Side-chain swaps in a nanobody designed against a DUF6881 domain protein

Target, a DUF6881 domain-containing protein from Hyphomicrobiales: MALAVDYIKVGWKQNALDTPLLLYSELDDKRWEVRKVEVFPDGSLGYADRSTPEGTTFLSLEPLPTLLQIALMPEFDAVAITKDEFETIWLKATVRTSEA

Starting binder, a 125-residue nanobody: QVQLQESGGGLVQAGGSLRLSCAASGGALSDLIMGWFRQAPGKEREFVAASGGSSGAAYYADSVRGRFTISRDNAKNTVYLEMNSLKPEDTAVYYCAATVNILYGSFRESGYDFWGQGTQVTVSS

Modelled complex:
Amino acid sequence: MALAVDYIKVGWKQNALDTPLLLYSELDDKRWEVRKVEVFPDGSLGYADRSTPEGTTFLSLEPLPTLLQIALMPEFDAVAITKDEFETIWLKATVRTSEA
Amino acid sequence: QVQLQESGGGLVQAGGSLRLSCAASGGALSDLIMGWFRQAPGKEREFVAASGGSSGAAYYADSVRGRFTISRDNAKNTVYLEMNSLKPEDTAVYYCAATVNILYGSFRESGYDFWGQGTQVTVSS
Repeated sequence: MALAVDYIKVGWKQNALDTPLLLYSELDDKRWEVRKVEVFPDGSLGYADRSTPEGTTFLSLEPLPTLLQIALMPEFDAVAITKDEFETIWLKATVRTSEA
Repeated sequence: QVQLQESGGGLVQAGGSLRLSCAASGGALSDLIMGWFRQAPGKEREFVAASGGSSGAAYYADSVRGRFTISRDNAKNTVYLEMNSLKPEDTAVYYCAATVNILYGSFRESGYDFWGQGTQVTVSS
């Protein structure tokens, strides 16, 4: 069982309507995504976990780089966030989708 | 500059099998996320499968899960799509695509930077 150890939020500095503005990731100790939420320009939310990789979003096919490595990529902003911040957006994505 | 060339398309009867190849040049396959898309006449191009660089992880569209398998040969810098139990609705031009962006996990074609020219697959009943 992979244990979640890090939570990050990445901003993507580009304007394509069908790519996310923000990516929230829950990472295990080897930096594989356990859960992900994508926020799109139209306000819609995509989500994925290991049991639901097929939604509008799927988990990364590679371990994620460190925050410092992402910060060197000019198209991205990256910050650490808390578990509570991640859970808030996760509930928005999963509750809103199931109630539609 | 990464360049991709598909091959292996053709005419096949329903229930049959076909293997597509996508040869990459100008970049190592191990540095790329590779995807297959397809476009039937009069329809938008749709996601088929994607594979991670060194991890072997793969995702498939629901319509092909269990029938198609994406695989790679890093020594030959080639990715494959093994298509089994083919149906007439699998008829399409199949495109190989690639990206270096590992942060983006969407099914959307806009997440892929490099594209091949396509190979036709026709499944007759």

The site centred on a target loop running from P53 to P65, beside a hydrophobic patch that included W12, I70 and F76. The binder's CDR2 lay along the loop near target L61 and E62, while CDR3 reached across the patch towards target D18 and F40. Residues are numbered sequentially along each chain, not by an antibody scheme. All structures and binding effects here are model predictions, and experiments might show otherwise. Each variant was made from the best design so far, called the baseline, and compared with it. Every swap is in the binder.

1. Y104H was predicted to be tolerated, with no real change. The tyrosine had rested against target W12, T19 and P20. Histidine kept W12 and P20 and gained a hydrogen bond to target E38, while binder F107 lost contact with target E54. These gains and losses may have cancelled, and the starting design remained the baseline.

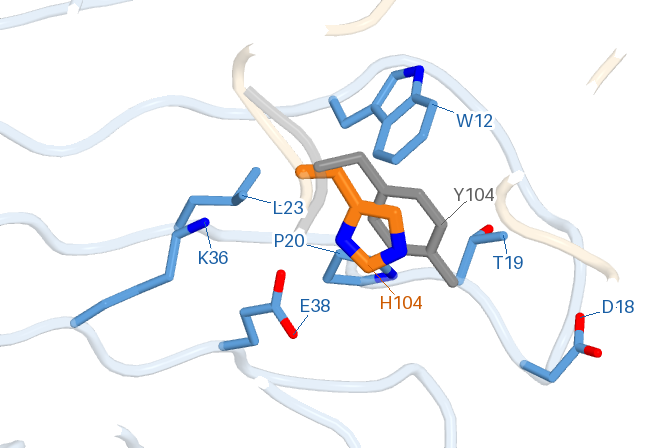
Y104H near target W12, T19, P20 and E38, with the old side chain in gray, the new one in orange and target residues in blue. Each close-up shows one of several predicted models, with close polar atoms joined by dashes; the description keeps to bonds found in a majority of the models.

2. A50Y+G105L+R108W+S110N scored below the baseline. The model could not place this variant reliably, so its contacts were unknown. In the baseline, binder G105 made a backbone hydrogen bond with target F58, R108 lay against target D18 and F40, and S110 hydrogen-bonded to that same aspartate. Large side chains at the formerly small positions 50 and 105 may have crowded the interface.

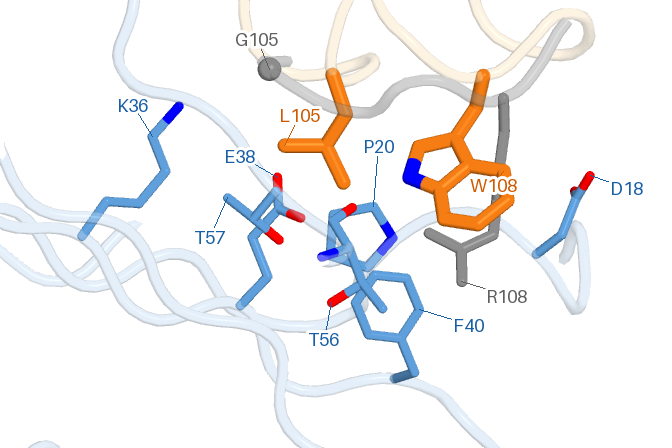
R108W and G105L near target D18, K36, E38 and F40, with the variant laid onto the earlier design's pose.

3. S51P+Y59E+L103M+S110N was predicted to be damaging, and again no dependable pose emerged. Binder Y59 had covered target P53, F58, L59 and L61, and binder L103 had sat against target L64, I70 and F76. Putting a charged glutamate in place of the aromatic ring was a plausible cost, although it could not be separated from the other swaps.

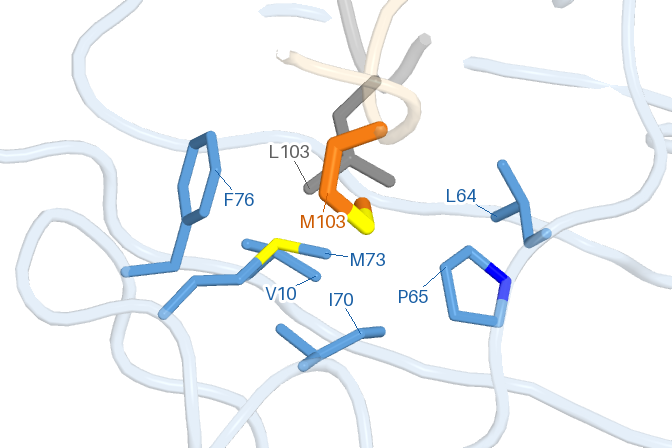
L103M among target L64, P65, I70 and F76.

4. G105S gave a predicted gain and became the baseline. The glycine's backbone hydrogen bond with target F58 gave way to serine packing against target F58 and L61, while binder F107 lost target E54. As the only swap, serine accounted for the gain, perhaps by filling a small space beside the loop and making CDR3 less flexible.

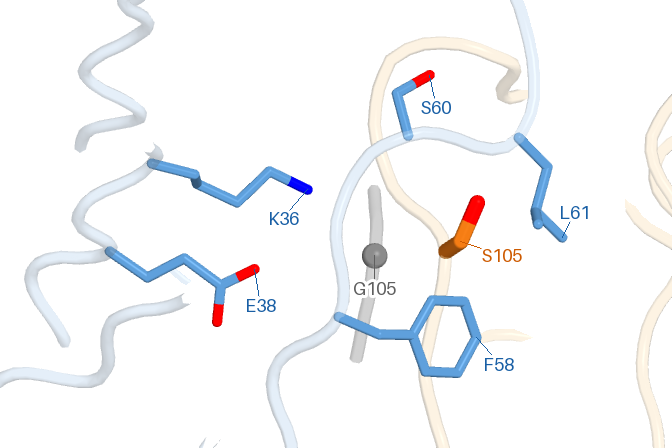
G105S beside target F58, S60 and L61.

5. I102P+Y104V+R108Y+S110R came out ahead in the prediction, and all four swaps were carried forward. Binder P102 kept the isoleucine's contact with target P65 and added E62, L64 and a backbone hydrogen bond to S60. Binder V104 left target P20 and E38 for L23 and F76, retaining W12. Binder Y108 gave up the arginine's contacts with target D18 and T56 to lie across T19, P20, E38 and F40, hydrogen-bonding to E38. Binder R110 traded a hydrogen bond to target D18 for packing against W12, A16 and T19. Binder S105 also exchanged its packing against target F58 for a hydrogen bond to T57. The swaps may have cooperated, with the small valine fitting the hydrophobic patch and the new tyrosine covering the surface it had vacated.

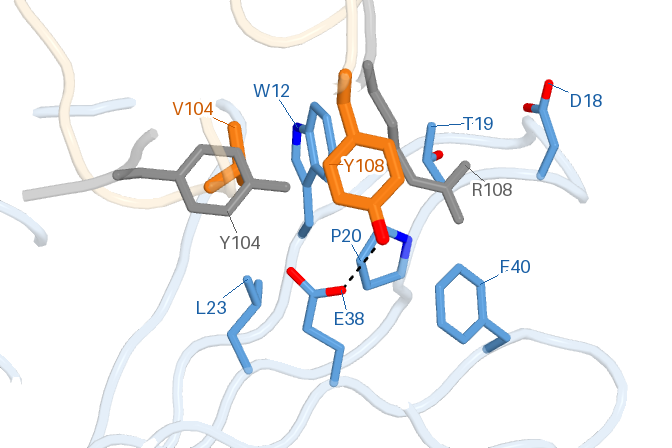
R108Y and Y104V near target W12, P20, L23, E38 and F40, with the old binder laid onto the new pose.

6. V100T+L103I was predicted to be advantageous and was adopted as the baseline. Binder position 100 made no lasting contact before or after. At 103, isoleucine kept target P65, I70 and F76, released L64 and reached V10 and M73. Its branched shape may have suited this hydrophobic pocket better than leucine, though an indirect contribution from T100 could not be excluded.

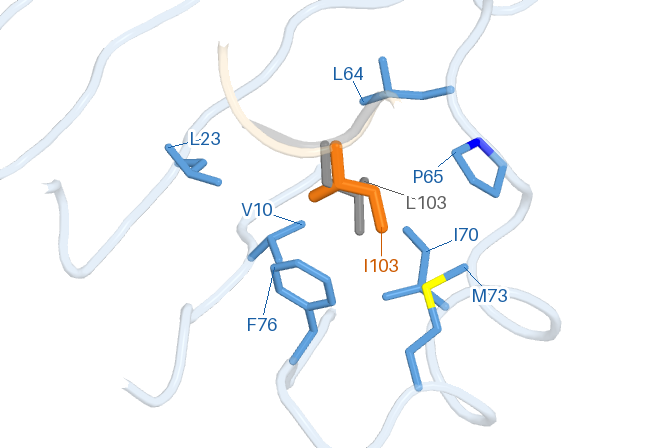
L103I among target V10, L64, P65, I70, M73 and F76.

7. A28T+G53R scored far below the baseline. Binder position 28 stayed clear of the target. R53 retained the glycine's backbone hydrogen bond to target E62 and added a salt bridge, but binder S54 lost a hydrogen bond to that glutamate. Binder S55 and F47 came away from target W32 and F58, respectively, and binder D62 approached the like charge of target E54. The new charge pair apparently did not compensate for these disturbances.

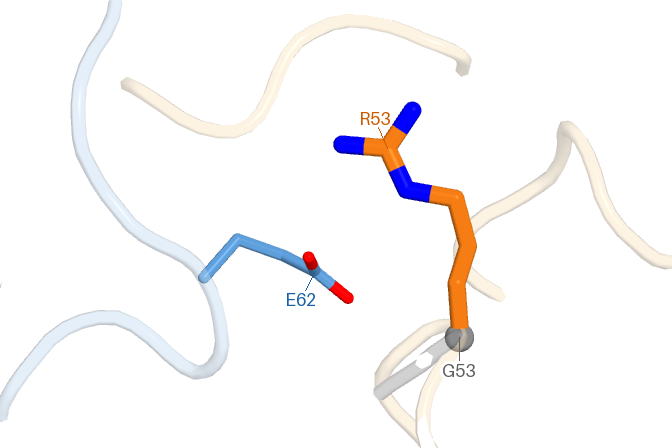
G53R beside target E62.

8. G53R+E109R produced a large predicted loss. Neither residue at binder position 109 engaged the target steadily, and R53 again formed a salt bridge with target E62. Binder F107 and Y108 gained contacts with target T56, but binder S55 lost both target W32 and its hydrogen bond to the L61 backbone. Suspicion fell on R53, the swap shared with the previous variant.

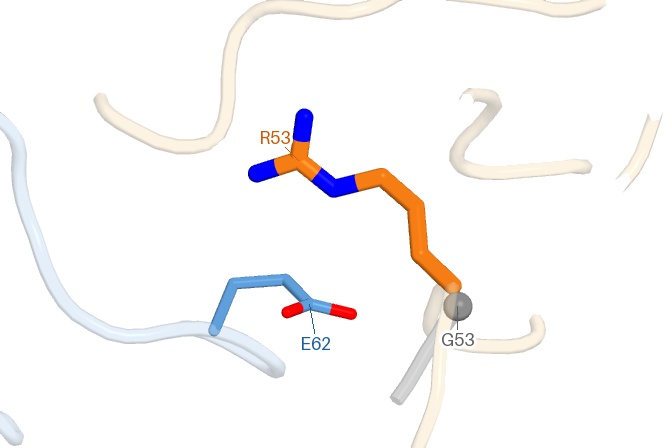
G53R and the neighbouring target residue E62.

9. S51R+G52D+S54H+S55Y scored about level with the baseline, which was kept. Binder position 51 still only grazed target L61. D52 packed more closely against target L61 and E62 than glycine had, but brought two negative charges together, and H54 lost the serine's hydrogen bonds to that glutamate. Binder Y55 gave up a hydrogen bond to target L61 while spreading over W32, E62 and P63. Added packing may have offset the weaker polar network.

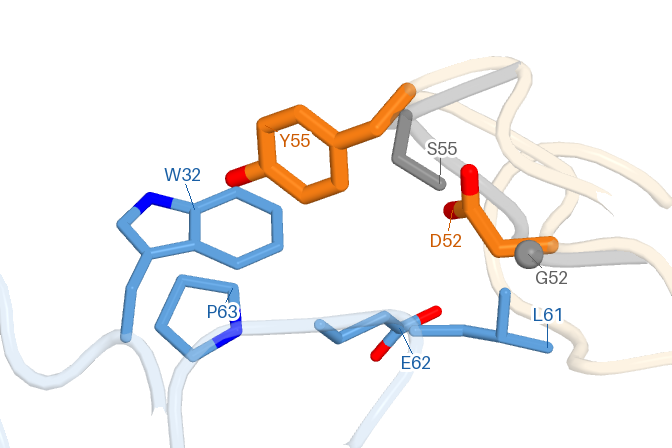
S55Y and G52D near target W32, L61, E62 and P63.

10. A28T+G52S+F107Y+G111A was less likely to bind than the baseline, by the model. Binder S52 formed new hydrogen bonds to target L61 and E62, and Y107 added target T56 to its contact with F58. Positions 28 and 111 contributed little before or after. However, binder S55 lost its hold on target W32 and L61, and binder Y59 lost target E54. The new bonds may have come at the expense of existing ones.

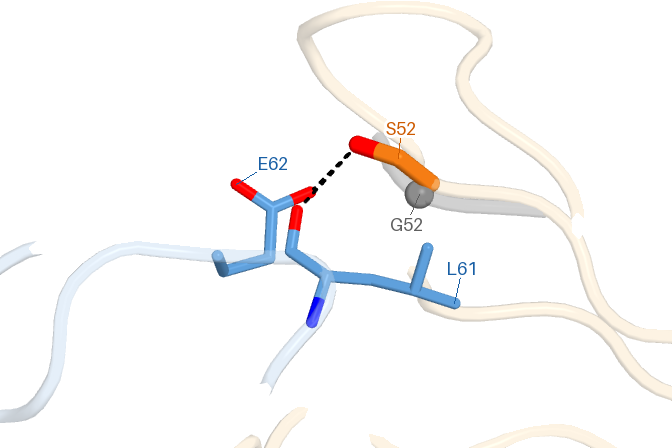
G52S beside target L61 and E62.

11. G53S+S55G+A57I+V104S came out behind in the prediction. Binder S53 added a hydrogen bond to target E62, and I57 gained packing against target W32 and L61, which position 55 largely abandoned on becoming glycine. Binder S104 touched only target W12, where valine had also reached L23 and F76, and binder I103 lost target M73. A small polar side chain probably filled the hydrophobic patch poorly.

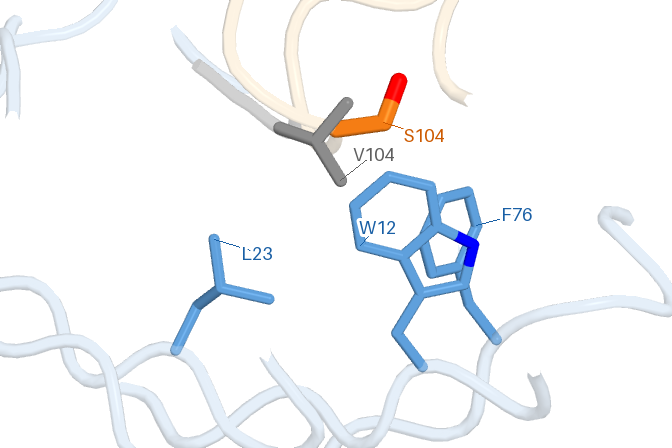
V104S near target W12, L23 and F76.

12. S55D+N101S+I103Y+R110I was predicted to be severely damaging. Binder D55 lost the serine's contacts with target W32 and L61, and S101 lost the asparagine's contact with target F76. Y103 stayed in the pocket but exchanged target M73 for L64, while I110 exchanged target A16 for Q14. The adjacent binder P102 lost its backbone hydrogen bond to target S60. A bulky ring at 103 and an acid near target E62 could each have contributed.

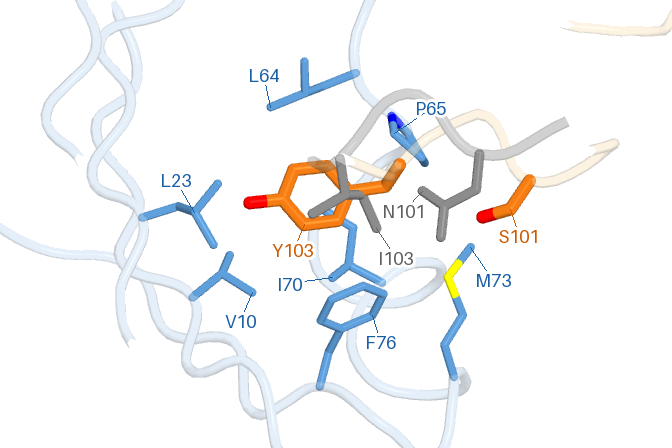
I103Y and N101S near target V10, L64, I70, M73 and F76.

13. Y59G+V104I+F107M+Y108L gave a predicted loss. Binder I104 matched the valine's contacts, and M107 extended from target F58 to T56 and T57. Removal of the two tyrosines was the likelier cause. G59 only brushed the loop that tyrosine had covered and hydrogen-bonded, while L108 kept target P20 but lost T19, E38 and F40. The salt bridge from binder R65 to target E54 also disappeared.

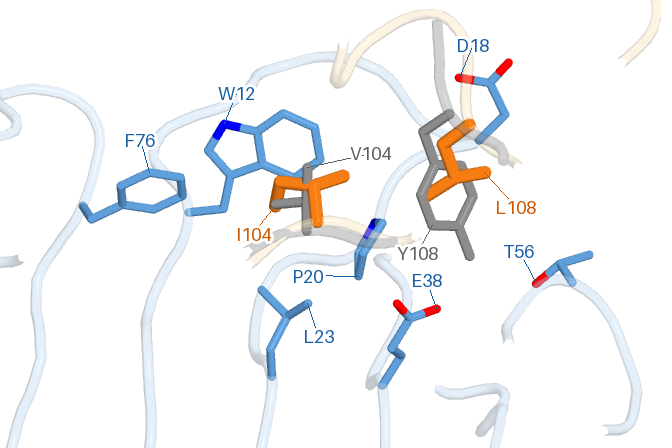
Y108L and V104I near target W12, P20, L23, E38 and F76.

14. G53R+F107D scored below the baseline. Binder R53 again paired with target E62, and D107 still touched target F58, although aspartate is a poorer partner for an aromatic ring than phenylalanine. Binder S105 gained hydrogen bonds to target K36 and E38. These may have made the drop smaller than in the earlier R53 variants, but the contacts did not explain the loss itself.

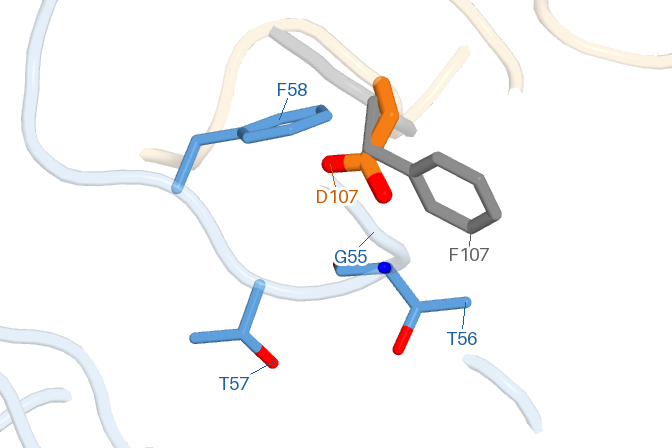
F107D beside target T56, T57 and F58.

15. S105H+R110S was much less likely to bind, by the model. At binder position 105, the serine's hydrogen bond to target T57 was replaced by histidine packing against S60. Binder S110 kept target W12 but no longer reached A16 or T19, and binder I103 lost target M73. Histidine may have been too large for its position, and serine too short to match the arginine's coverage.

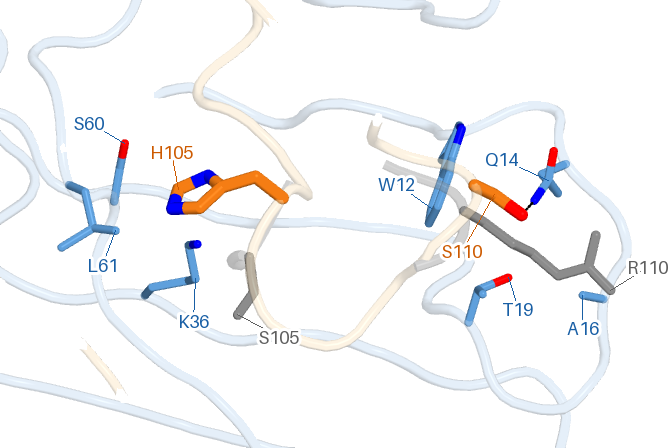
R110S and S105H near target W12, A16, T19 and S60.

16. G52A+Y59L was predicted to be damaging. Binder A52 gained packing against target L61 and E62. The leucine at 59, however, kept only target F58, losing E54, L61 and the hydrogen bond to the target L59 backbone. Binder F47, S55 and R65 also lost contacts. With neither a ring nor a hydroxyl, leucine probably could not anchor the target loop as tyrosine had.

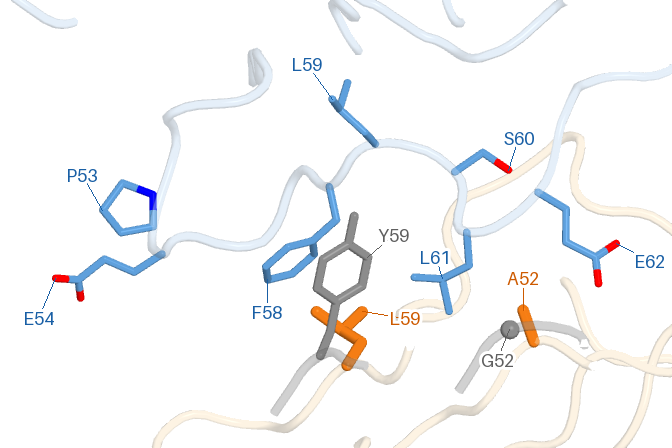
Y59L and G52A near target E54, F58, L59, L61 and E62.

17. G53R alone fell far behind the baseline in the prediction. The salt bridge with target E62 formed again, while binder F47 lost target F58, binder S55 lost its hydrogen bond to target L61, and binder Y59 lost target E54. The arginine was thus sufficient for a large predicted loss despite its complementary charge. It may have restricted a CDR2 backbone shape that glycine adopted easily.

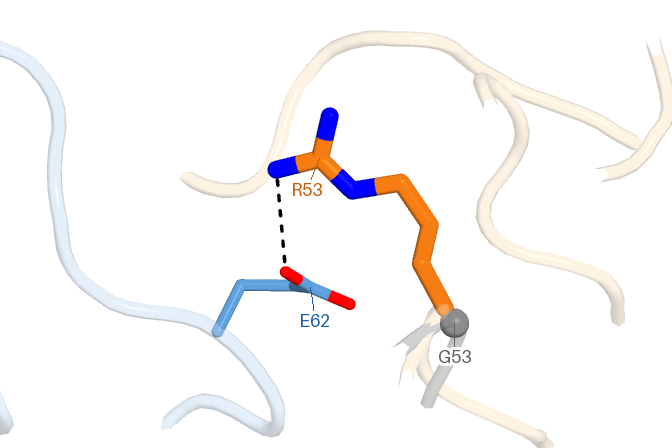
G53R shown with target E62.

18. S54F+Y59F+P102D+R110N gave a large predicted loss, and the model settled on no trustworthy pose. The two phenylalanines removed binder hydroxyls that had bonded to target E62 and the target L59 backbone. D102 put an acid where proline had rested against target E62 and P65, and N110 shortened the side chain that had spanned target W12, A16 and T19. Any of these could have contributed.

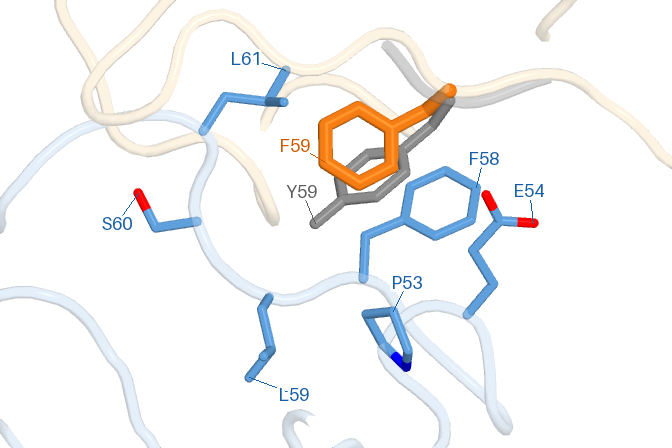
Y59F near target E54, F58, L59 and L61, with the variant laid onto the earlier design's pose.

19. S51D+I103P+V104F+S106R scored far below the baseline. The binder shifted on the target, and D51 lost even the serine's faint contact with target L61. Binder P103 left target V10, I70, M73 and F76, while F104 moved off target W12 into much of that vacated pocket. Binder R106 gained a salt bridge with target E62, but binder G53 lost its backbone hydrogen bond there. Proline and the larger ring probably forced CDR3 into a less favorable fit.

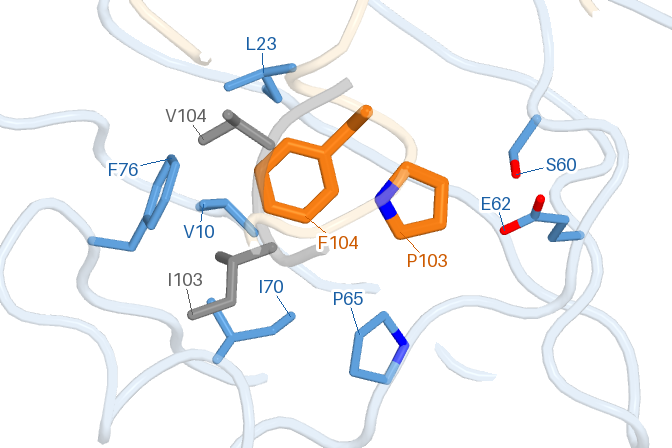
I103P and V104F near target V10, L23, P65, I70 and F76, with the old binder laid onto the new pose.

The best design overall was variant 6, which carried V100T+I102P+L103I+Y104V+G105S+R108Y+S110R, all in CDR3. It scored far above the starting design, although the model was only moderately confident of its interface.

Final binder: QVQLQESGGGLVQAGGSLRLSCAASGGALSDLIMGWFRQAPGKEREFVAASGGSSGAAYYADSVRGRFTISRDNAKNTVYLEMNSLKPEDTAVYYCAATTNPIVSSFYERGYDFWGQGTQVTVSS

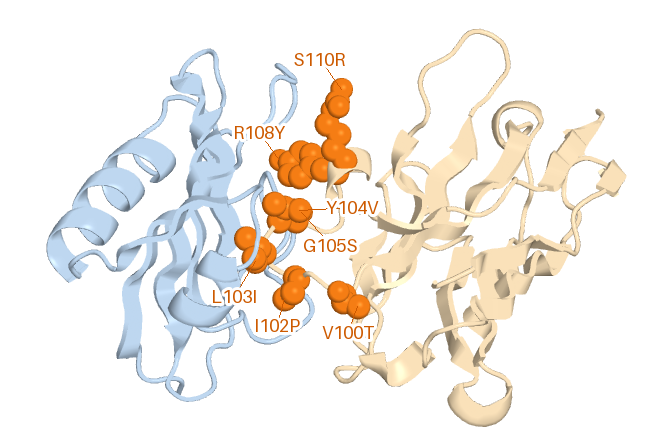
The final complex, with the target in pale blue, the binder in pale orange and the side chains that differ from the start as orange spheres.

On this target, the predictions favored a CDR3 that fitted the hydrophobic patch closely. Branched aliphatic side chains at binder 103 and 104 did this, with isoleucine against target V10, P65, I70, M73 and F76, and valine against target W12, L23 and F76. Around them, the model preferred proline at 102, a small serine at 105, a tyrosine at 108 bonded to target E38, and a long arginine at 110 lying over target W12, A16 and T19. Of these choices, only S105 was tested alone.

Along the target loop, the predictions favored keeping glycine at binder 53 and tyrosine at 59, with phenylalanines at 47 and 107 against target F58. The serines at binder 54 and 55 supplied hydrogen bonds, but one set of replacements was tolerated. The clearest thing to avoid was arginine at 53, despite its salt bridge with target E62. Combinations that replaced binder Y59, put tyrosine or proline at 103, put serine at 104 or enlarged 105 beyond serine also came out behind. Overall, the model favored close packing in CDR3 and an intact CDR2 fit over extra charge pairs with the target.